# Point mutations in a nanobody against a Clostridium FtsK/SpoIIIE family protein

The starting design was a 116-residue nanobody (VHH), modelled against an FtsK/SpoIIIE family protein from an unclassified Clostridium. All structures and outcomes described here were computed, and none was confirmed by experiment.

Target sequence: MVEEDTTETQKESKPERDEYFEEAGRFVIESDRAAAGQLQRRFSIGFNRAGRIIDQLHKAGVVGPAEGTKPRKILMSKNEFEMMLGNAPEPVSEEEIDAITEEFGQQ

Starting nanobody: EVQLVESGGGLVQAGGSLGLSCSASGLISSINAMGWYRQAPGKQREFVARIWIMGFASYADTVKGRFTISRDNAKNTVYLQMNSLKPEDTAVYYCSSLTYDGEEYWGQGTLVTVSS

In silico complex, binder last:
């Protein structure tokens, strides 16, 4: 009885980010450049890993799709990226809601 | 592809308020953010506000504290509450959506006129 039923074919259902995802996102937004070569040098990682990080950033909506030899578009601002990381998933700020409520509340 | 339909524009006096709405249909699962841009005559289209599918929102500095964007997930609709309106808010307001792939879709626009 030597059958191992451990199969690793269901990776597609498990969202997983590289350890460098957050630092890489900040880096590409600050440099306004999303390229695997930049990540390779910045983080001392191989080409395939750098490409996977950029793909993760693309699936998260941080950068656009590949555009041939041109840099990918940066779709998020730095502040929006930080809100995604620190406030995910989070609604409109309560301070903005409270300020609006006080403006139109009892005076 | 995504279709967007705005409503709610009109004429309002300075200091007044107006609400806009925008309903999305089509490939809704691809949408990562919805928001509003505006274009005054002779000017470039400018960002106003957007709300991300995760729920956080961002605003242009010129509208912070006066405008509030919100989302009804069940209806795939976003709203823009505009308060303390000024004549410089006069513009055609466009609903926009941004997909995870960076594709942008636009409504036909609704005119907001703020009289002094």
């Amino acid at each position: 009885m030597v059958e191992e039923d451990t199969t690793e074919t269901q990776k597609e259902s498990k969202p997983e980010r590289d350890e460098y995802f957050e630092e890489a996102g900040r880096f590409v937004i600050e440099s306004d450049r999303a390229a695997a070569g930049q990540l390779q040098r910045r983080f001392s990682i191989g080409f395939n890993r750098a490409g996977r990080i950029i793909d993760q950033l693309h699936k998260a909506g941080v950068v656009g799709p590949a555009e041939g030899t041109k840099p990918r578009k940066i779709l998020m601002s730095k502040n929006e990226f930080e809100m995604m990381l620190g406030n995910a998933p989070e609604p409109v700020s309560e301070e903005e809601i409270d300020a609006i409520t006080e403006e139109f509340g009892q005076q | 592809e995504v279709q967007l339909v705005e409503s709610g524009g009109g004429l309002v006096q300075a200091g007044g308020s107006l609400g806009l709405s925008c309903s999305a249909s089509g490939l809704i699962s691809s949408i990562n953010a919805m928001g509003w841009y505006r274009q005054a005559p002779g000017k470039q289209r400018e960002f106003v506000a957007r709300i991300w599918i995760m729920g956080f929102a961002s605003y242009a500095d010129t509208v912070k504290g006066r405008f509030t964007i919100s989302r009804d997930n069940a209806k795939n609709t976003v709203y823009l509450q505009m308060n303390s309106l000024k004549p410089e808010d006069t513009a055609v307001y466009y609903c926009s959506s941004l997909t995870y792939d960076g594709e942008e879709y636009w409504g036909q626009g609704t005119l907001v006129t703020v009289s002094s």

Residues are numbered sequentially along each chain, with no antibody scheme. The nanobody sat mainly on CDR2, where R50 formed a salt bridge with target E80, and W52 and S58 each hydrogen-bonded to that glutamate and packed against it. Binder W52 also lay against target M76, binder M54 against target M84, and binder F56 across target E80, M83 and M84. In CDR3, D101 hydrogen-bonded to target H58.

Each variant was made from the best design so far, the incumbent, and compared with it.

## L98->R

Binder L98, in CDR3, only grazed target L75. With arginine there, predicted affinity decreased. The variant had no reliable pose, but a long, charged side chain is plausibly a poor neighbour for leucine.

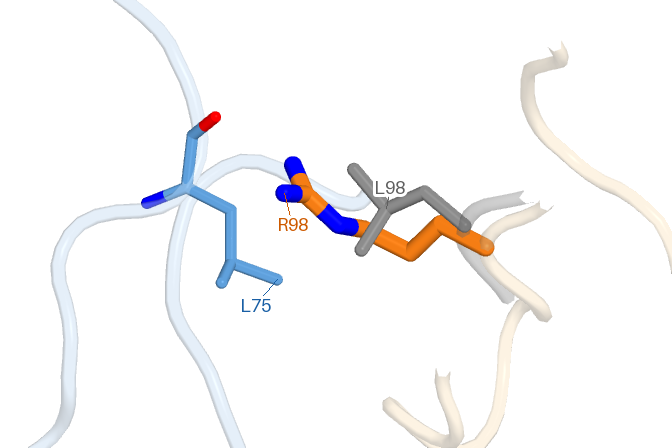
L98->R overlaid on the incumbent's pose near target L75, with the old side chain gray, the new one orange and target residues blue. The close-ups each come from a single predicted structure, whose polar contacts are dashed; a bond that most other predictions lack is treated as absent in the text.

## S58->D

In CDR2, S58 hydrogen-bonded to target E80 and rested against it. The aspartate variant ranked lower and could not be placed with confidence. A carboxylate here would probably repel the glutamate, besides removing a hydrogen-bond donor.

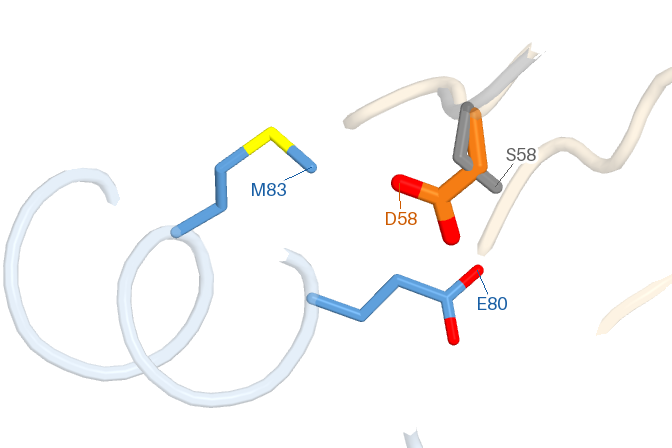
S58->D on the incumbent's pose, with target E80 and M83.

## S58->G

The same serine was changed to glycine, removing the side chain that met target E80. Predicted binding was weaker, and the pose was uncertain. Since glycine adds no charge, loss of the hydroxyl is the simplest explanation covering both substitutions.

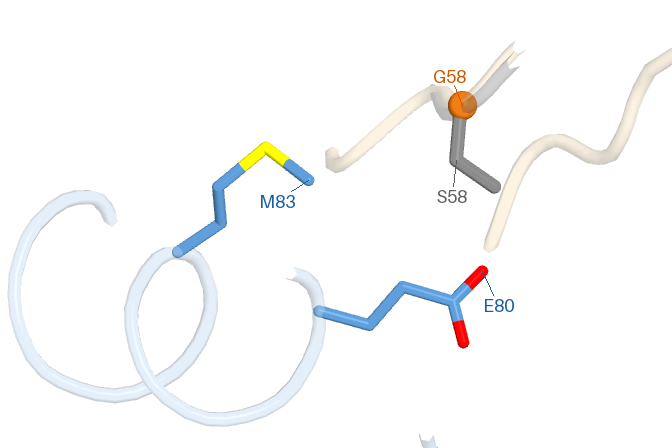
S58->G overlaid beside target E80 and M83.

## Y59->E

Binder Y59, also in CDR2, made no consistent contact with the target. Glutamate was predicted to impair binding, and no dependable pose emerged. The contacts do not explain this result.

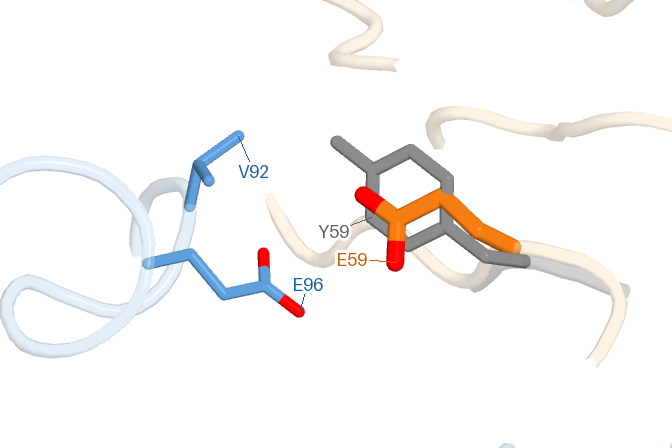
Y59->E on the incumbent's pose, with target V92 and E96.

## R50->I

Isoleucine replaced the CDR2 arginine that formed the salt bridge with target E80. Predicted affinity decreased. The complex was not modelled confidently, but a short hydrocarbon side chain offers a carboxylate neither charge nor hydrogen bonds, which likely accounts for the loss.

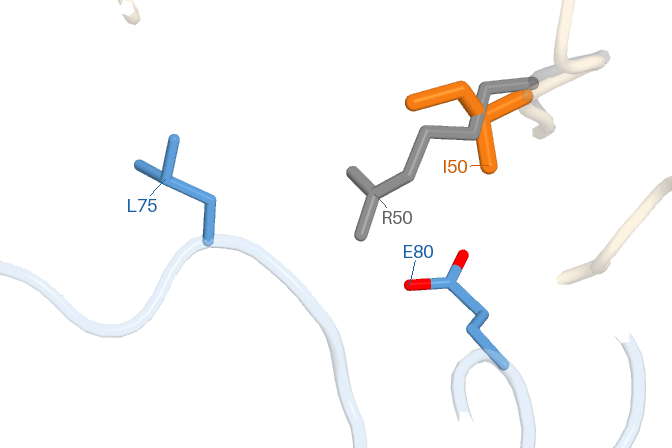
R50->I overlaid near target L75 and E80.

## R50->H

Histidine put a polar ring in place of the same arginine opposite target E80. This variant ranked lower, with no clear placement. Histidine is shorter and mostly uncharged at neutral pH, so both substitutions suggest that the position needs a positive charge with enough reach.

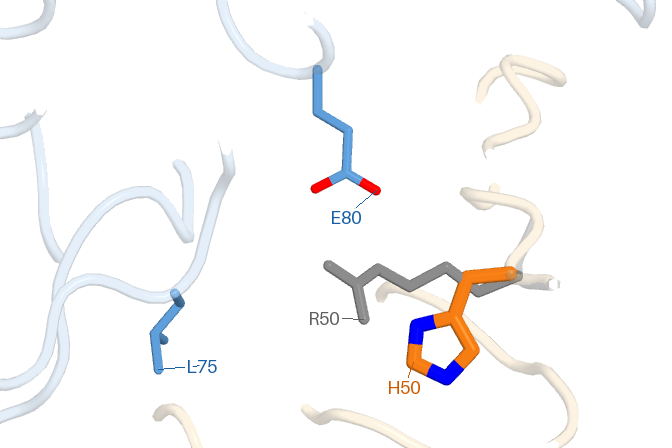
R50->H on the incumbent's pose, with target L75 and E80.

## G102->V

In CDR3, G102 made only glancing contact with target L75. Predicted binding was reduced with valine, and the pose was unresolved. A branched side chain may have crowded the interface or restricted the loop's backbone.

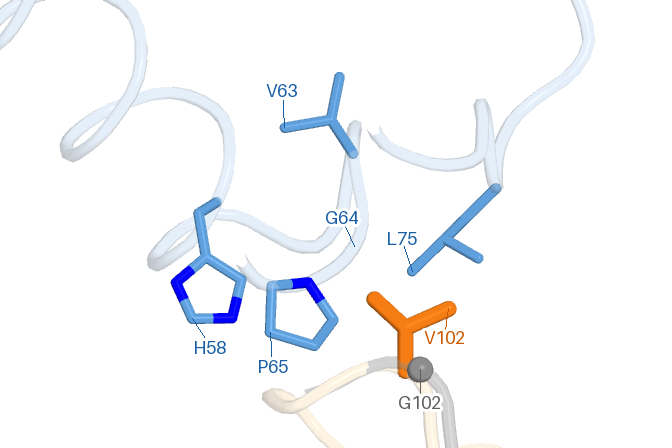
G102->V overlaid among target H58, V63, G64, P65 and L75.

## I51->P

Binder I51 lay between R50 and W52 but had no lasting target contact itself. The proline variant ranked lower and lacked a trustworthy pose. Proline removes a backbone NH and constrains the chain, so it may have disturbed the neighbours that held target E80.

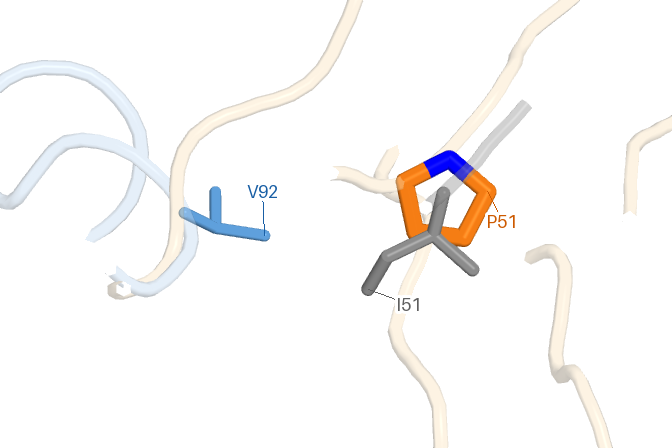
I51->P on the incumbent's pose, with target V92.

## M54->T

Binder M54, in CDR2, leaned on target M84. Threonine weakened predicted binding, leaving no convincing arrangement to inspect. Being shorter and more polar, it probably could not reproduce the contact between the flexible, hydrophobic methionines.

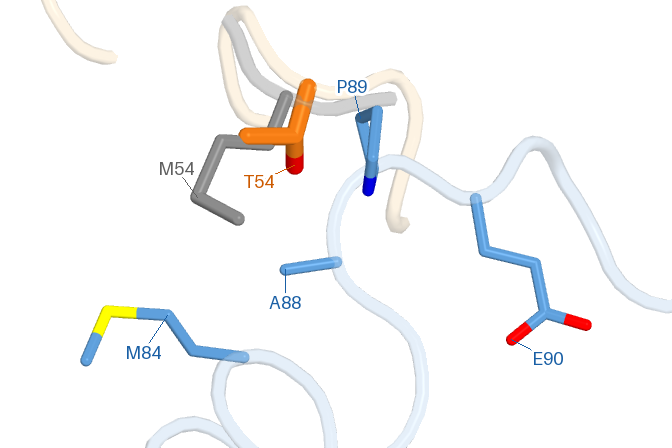
M54->T overlaid near target M84, A88, P89 and E90.

## G102->Q

Glutamine added a long, polar side chain where binder G102 had brushed target L75. Predicted affinity decreased, and the placement was uncertain. Valine and glutamine differ in chemistry yet fared alike, suggesting that glycine's small size or backbone freedom mattered.

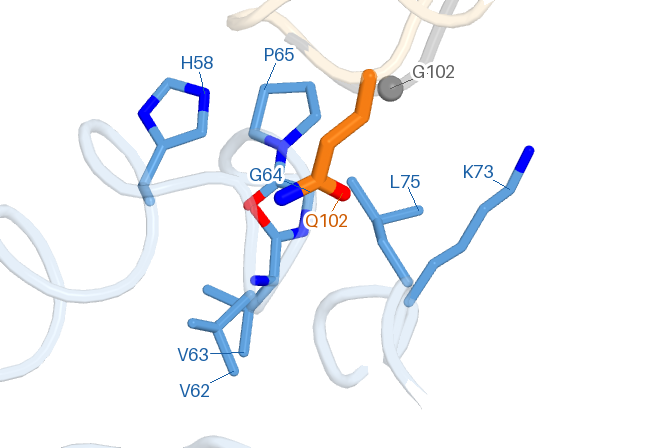
G102->Q overlaid among target H58, V62 to P65, K73 and L75.

## Y100->V

In CDR3, Y100 skimmed target H58, K59, A60, G61, V63 and L75. Valine was predicted to impair binding and gave no reliable pose. Light contacts spread over a broad ring may add up to something a small side chain cannot supply. The starting design remained the incumbent.

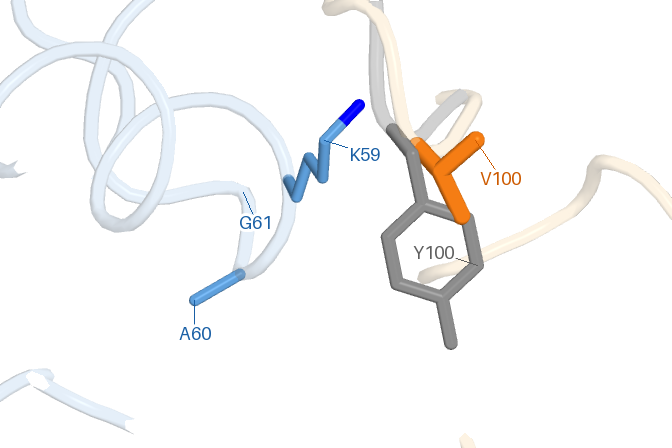
Y100->V on the incumbent's pose, with target K59, A60 and G61.

## F56->V

Binder F56, in CDR2, covered the helical target residues E80, M83 and M84. With valine, predicted affinity increased, and this variant became the incumbent.

V56 still packed against target E80 and M83, though no longer M84, and the nanobody shifted. New contacts appeared elsewhere: N32 in CDR1 hydrogen-bonded to the backbone of target G61, binder W52 reached target L75, and the backbone of binder Y100 hydrogen-bonded to target H58. The smaller side chain may have let the other loops settle closer, so the benefit seems to have arisen away from the mutation.

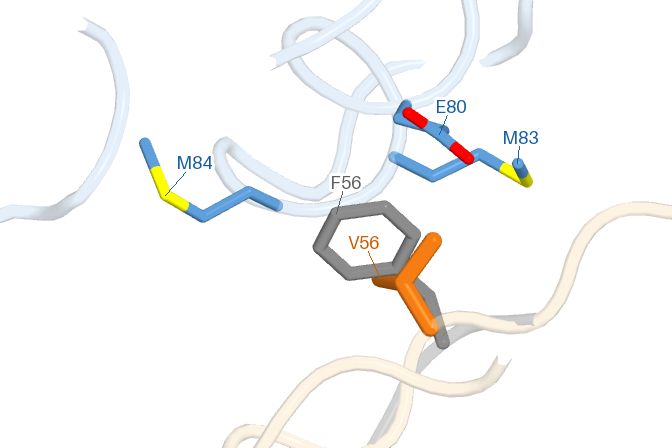
F56->V with target E80, M83 and M84, the earlier binder laid onto the new pose.

## N32->H

In the incumbent carrying V56, binder N32 hydrogen-bonded to the backbone of target G61. Histidine made predicted binding far weaker, and no pose could be assigned with confidence. Its bulkier ring probably could not fit where the small amide had.

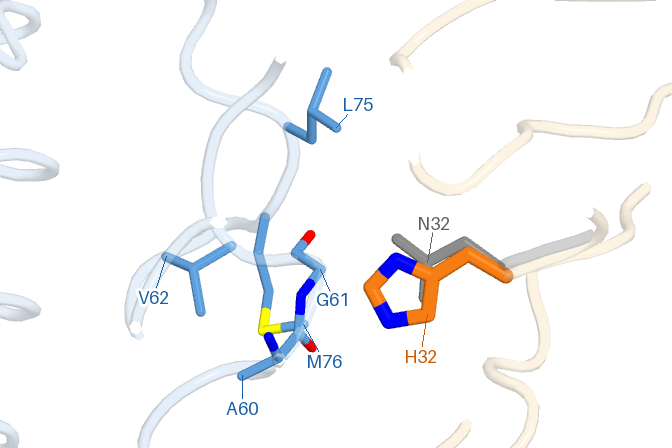
N32->H overlaid near target A60, G61, V62, L75 and M76.

## Y100->H

Binder Y100 now rested on target G61 and hydrogen-bonded through its backbone to target H58. The histidine variant ranked lower.

H100 kept the backbone bond but lost the packing on target G61. The pose moved, and binder N32 lost its hydrogen bond to that glycine as well. Together with the valine result, this suggests that a large ring suits the surface left exposed by a residue with no side chain.

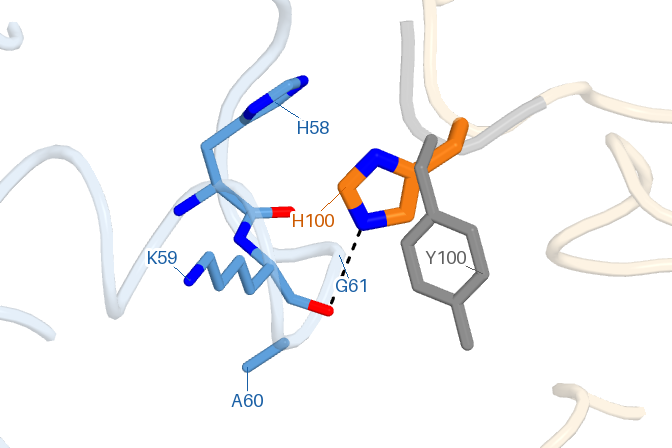
Y100->H beside target H58, K59, A60 and G61.

## N32->Q

Glutamine kept the amide with which binder N32 bonded to the backbone of target G61, but extended it by a methylene. Predicted affinity decreased sharply, with no dependable pose. Both replacements were larger than asparagine, which points to a tight geometric requirement that hydrogen-bonding ability alone does not meet.

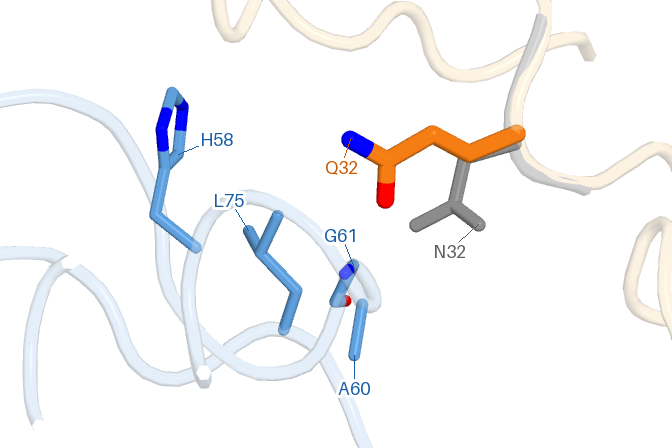
N32->Q on the incumbent's pose, with target H58, A60, G61 and L75.

## D101->S

Binder D101, in CDR3, had originally hydrogen-bonded to target H58, but in the incumbent it only grazed H58 and P65. Serine improved predicted binding and was carried forward alongside V56.

S101 packed against target P65, while the backbone bond from binder Y100 to target H58 disappeared. A small, neutral residue probably sits against a proline ring more easily than a carboxylate, which is costly to shield from water without a good partner.

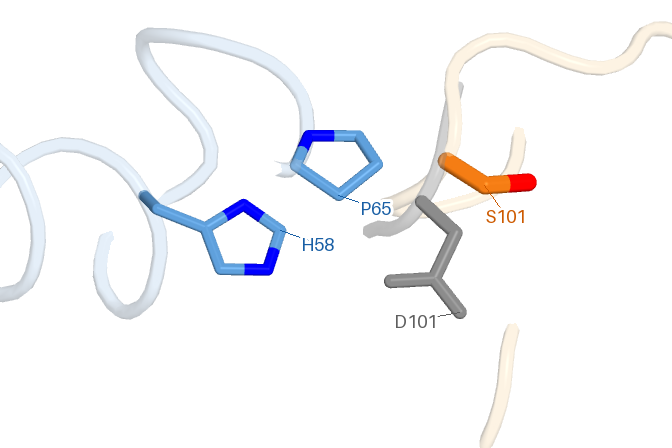
D101->S beside target H58 and P65.

## W52->F

In CDR2, W52 lay against target L75, M76 and E80 and hydrogen-bonded to E80. The phenylalanine variant ranked higher and became the incumbent.

F52 retained the packing on target M76 and E80 but gave up the hydrogen bond and the contact with target L75. As the pose adjusted, binder L98 came to rest on that leucine, and binder M54 lost a contact with target M76. The smaller ring may have allowed a better overall fit, and the indole's hydrogen bond was perhaps dispensable because binder R50 and S58 still engaged the glutamate.

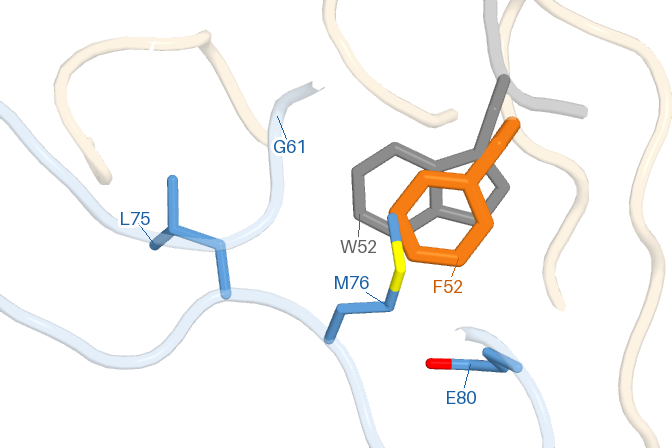
W52->F with target G61, L75, M76 and E80.

## The final design: W52->F/F56->V/D101->S

The best design combined W52->F/F56->V/D101->S. It ranked far higher than the starting nanobody, and its interface was predicted with moderate confidence.

Final nanobody: EVQLVESGGGLVQAGGSLGLSCSASGLISSINAMGWYRQAPGKQREFVARIFIMGVASYADTVKGRFTISRDNAKNTVYLQMNSLKPEDTAVYYCSSLTYSGEEYWGQGTLVTVSS

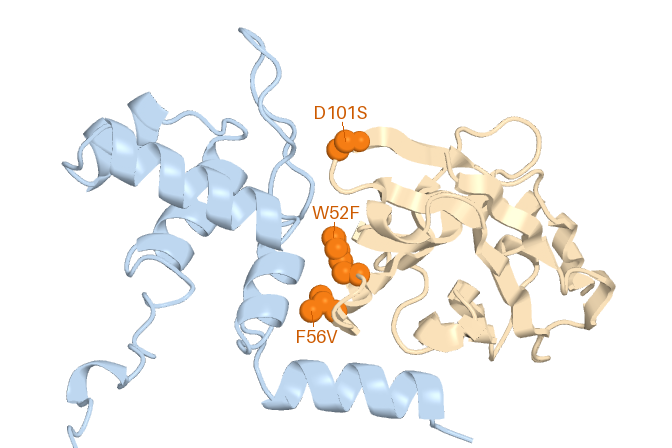
The final complex, with the target pale blue, the binder pale orange and the side chains that differ from the start as orange spheres.

## What this target wants from a binder

The predictions favor a binder that meets target E80 with a long, positive side chain at position 50 and a small hydroxyl at 58. Around this polar anchor they favor hydrophobic packing: binder F52 on target M76 and E80, binder M54 on target M84, and binder V56 on target E80, M83 and, in the final model, M84 again. At 52 and 56, the smaller hydrophobic residues were preferred to the original ones.

Along the target's loops, the predictions favor binder N32 bonding to the backbone of target G61, with the large ring of binder Y100 resting on the same glycine. Binder L98 supplies a nonpolar partner for target L75, and the small, neutral binder S101 suits target P65.

In the binder, they argue against removing the charge at 50 or the hydroxyl at 58, enlarging N32 or G102, and shrinking M54 or Y100. Arginine at 98, glutamate at 59 and proline at 51 were also disfavored, the last two at positions that had no consistent contact with the target.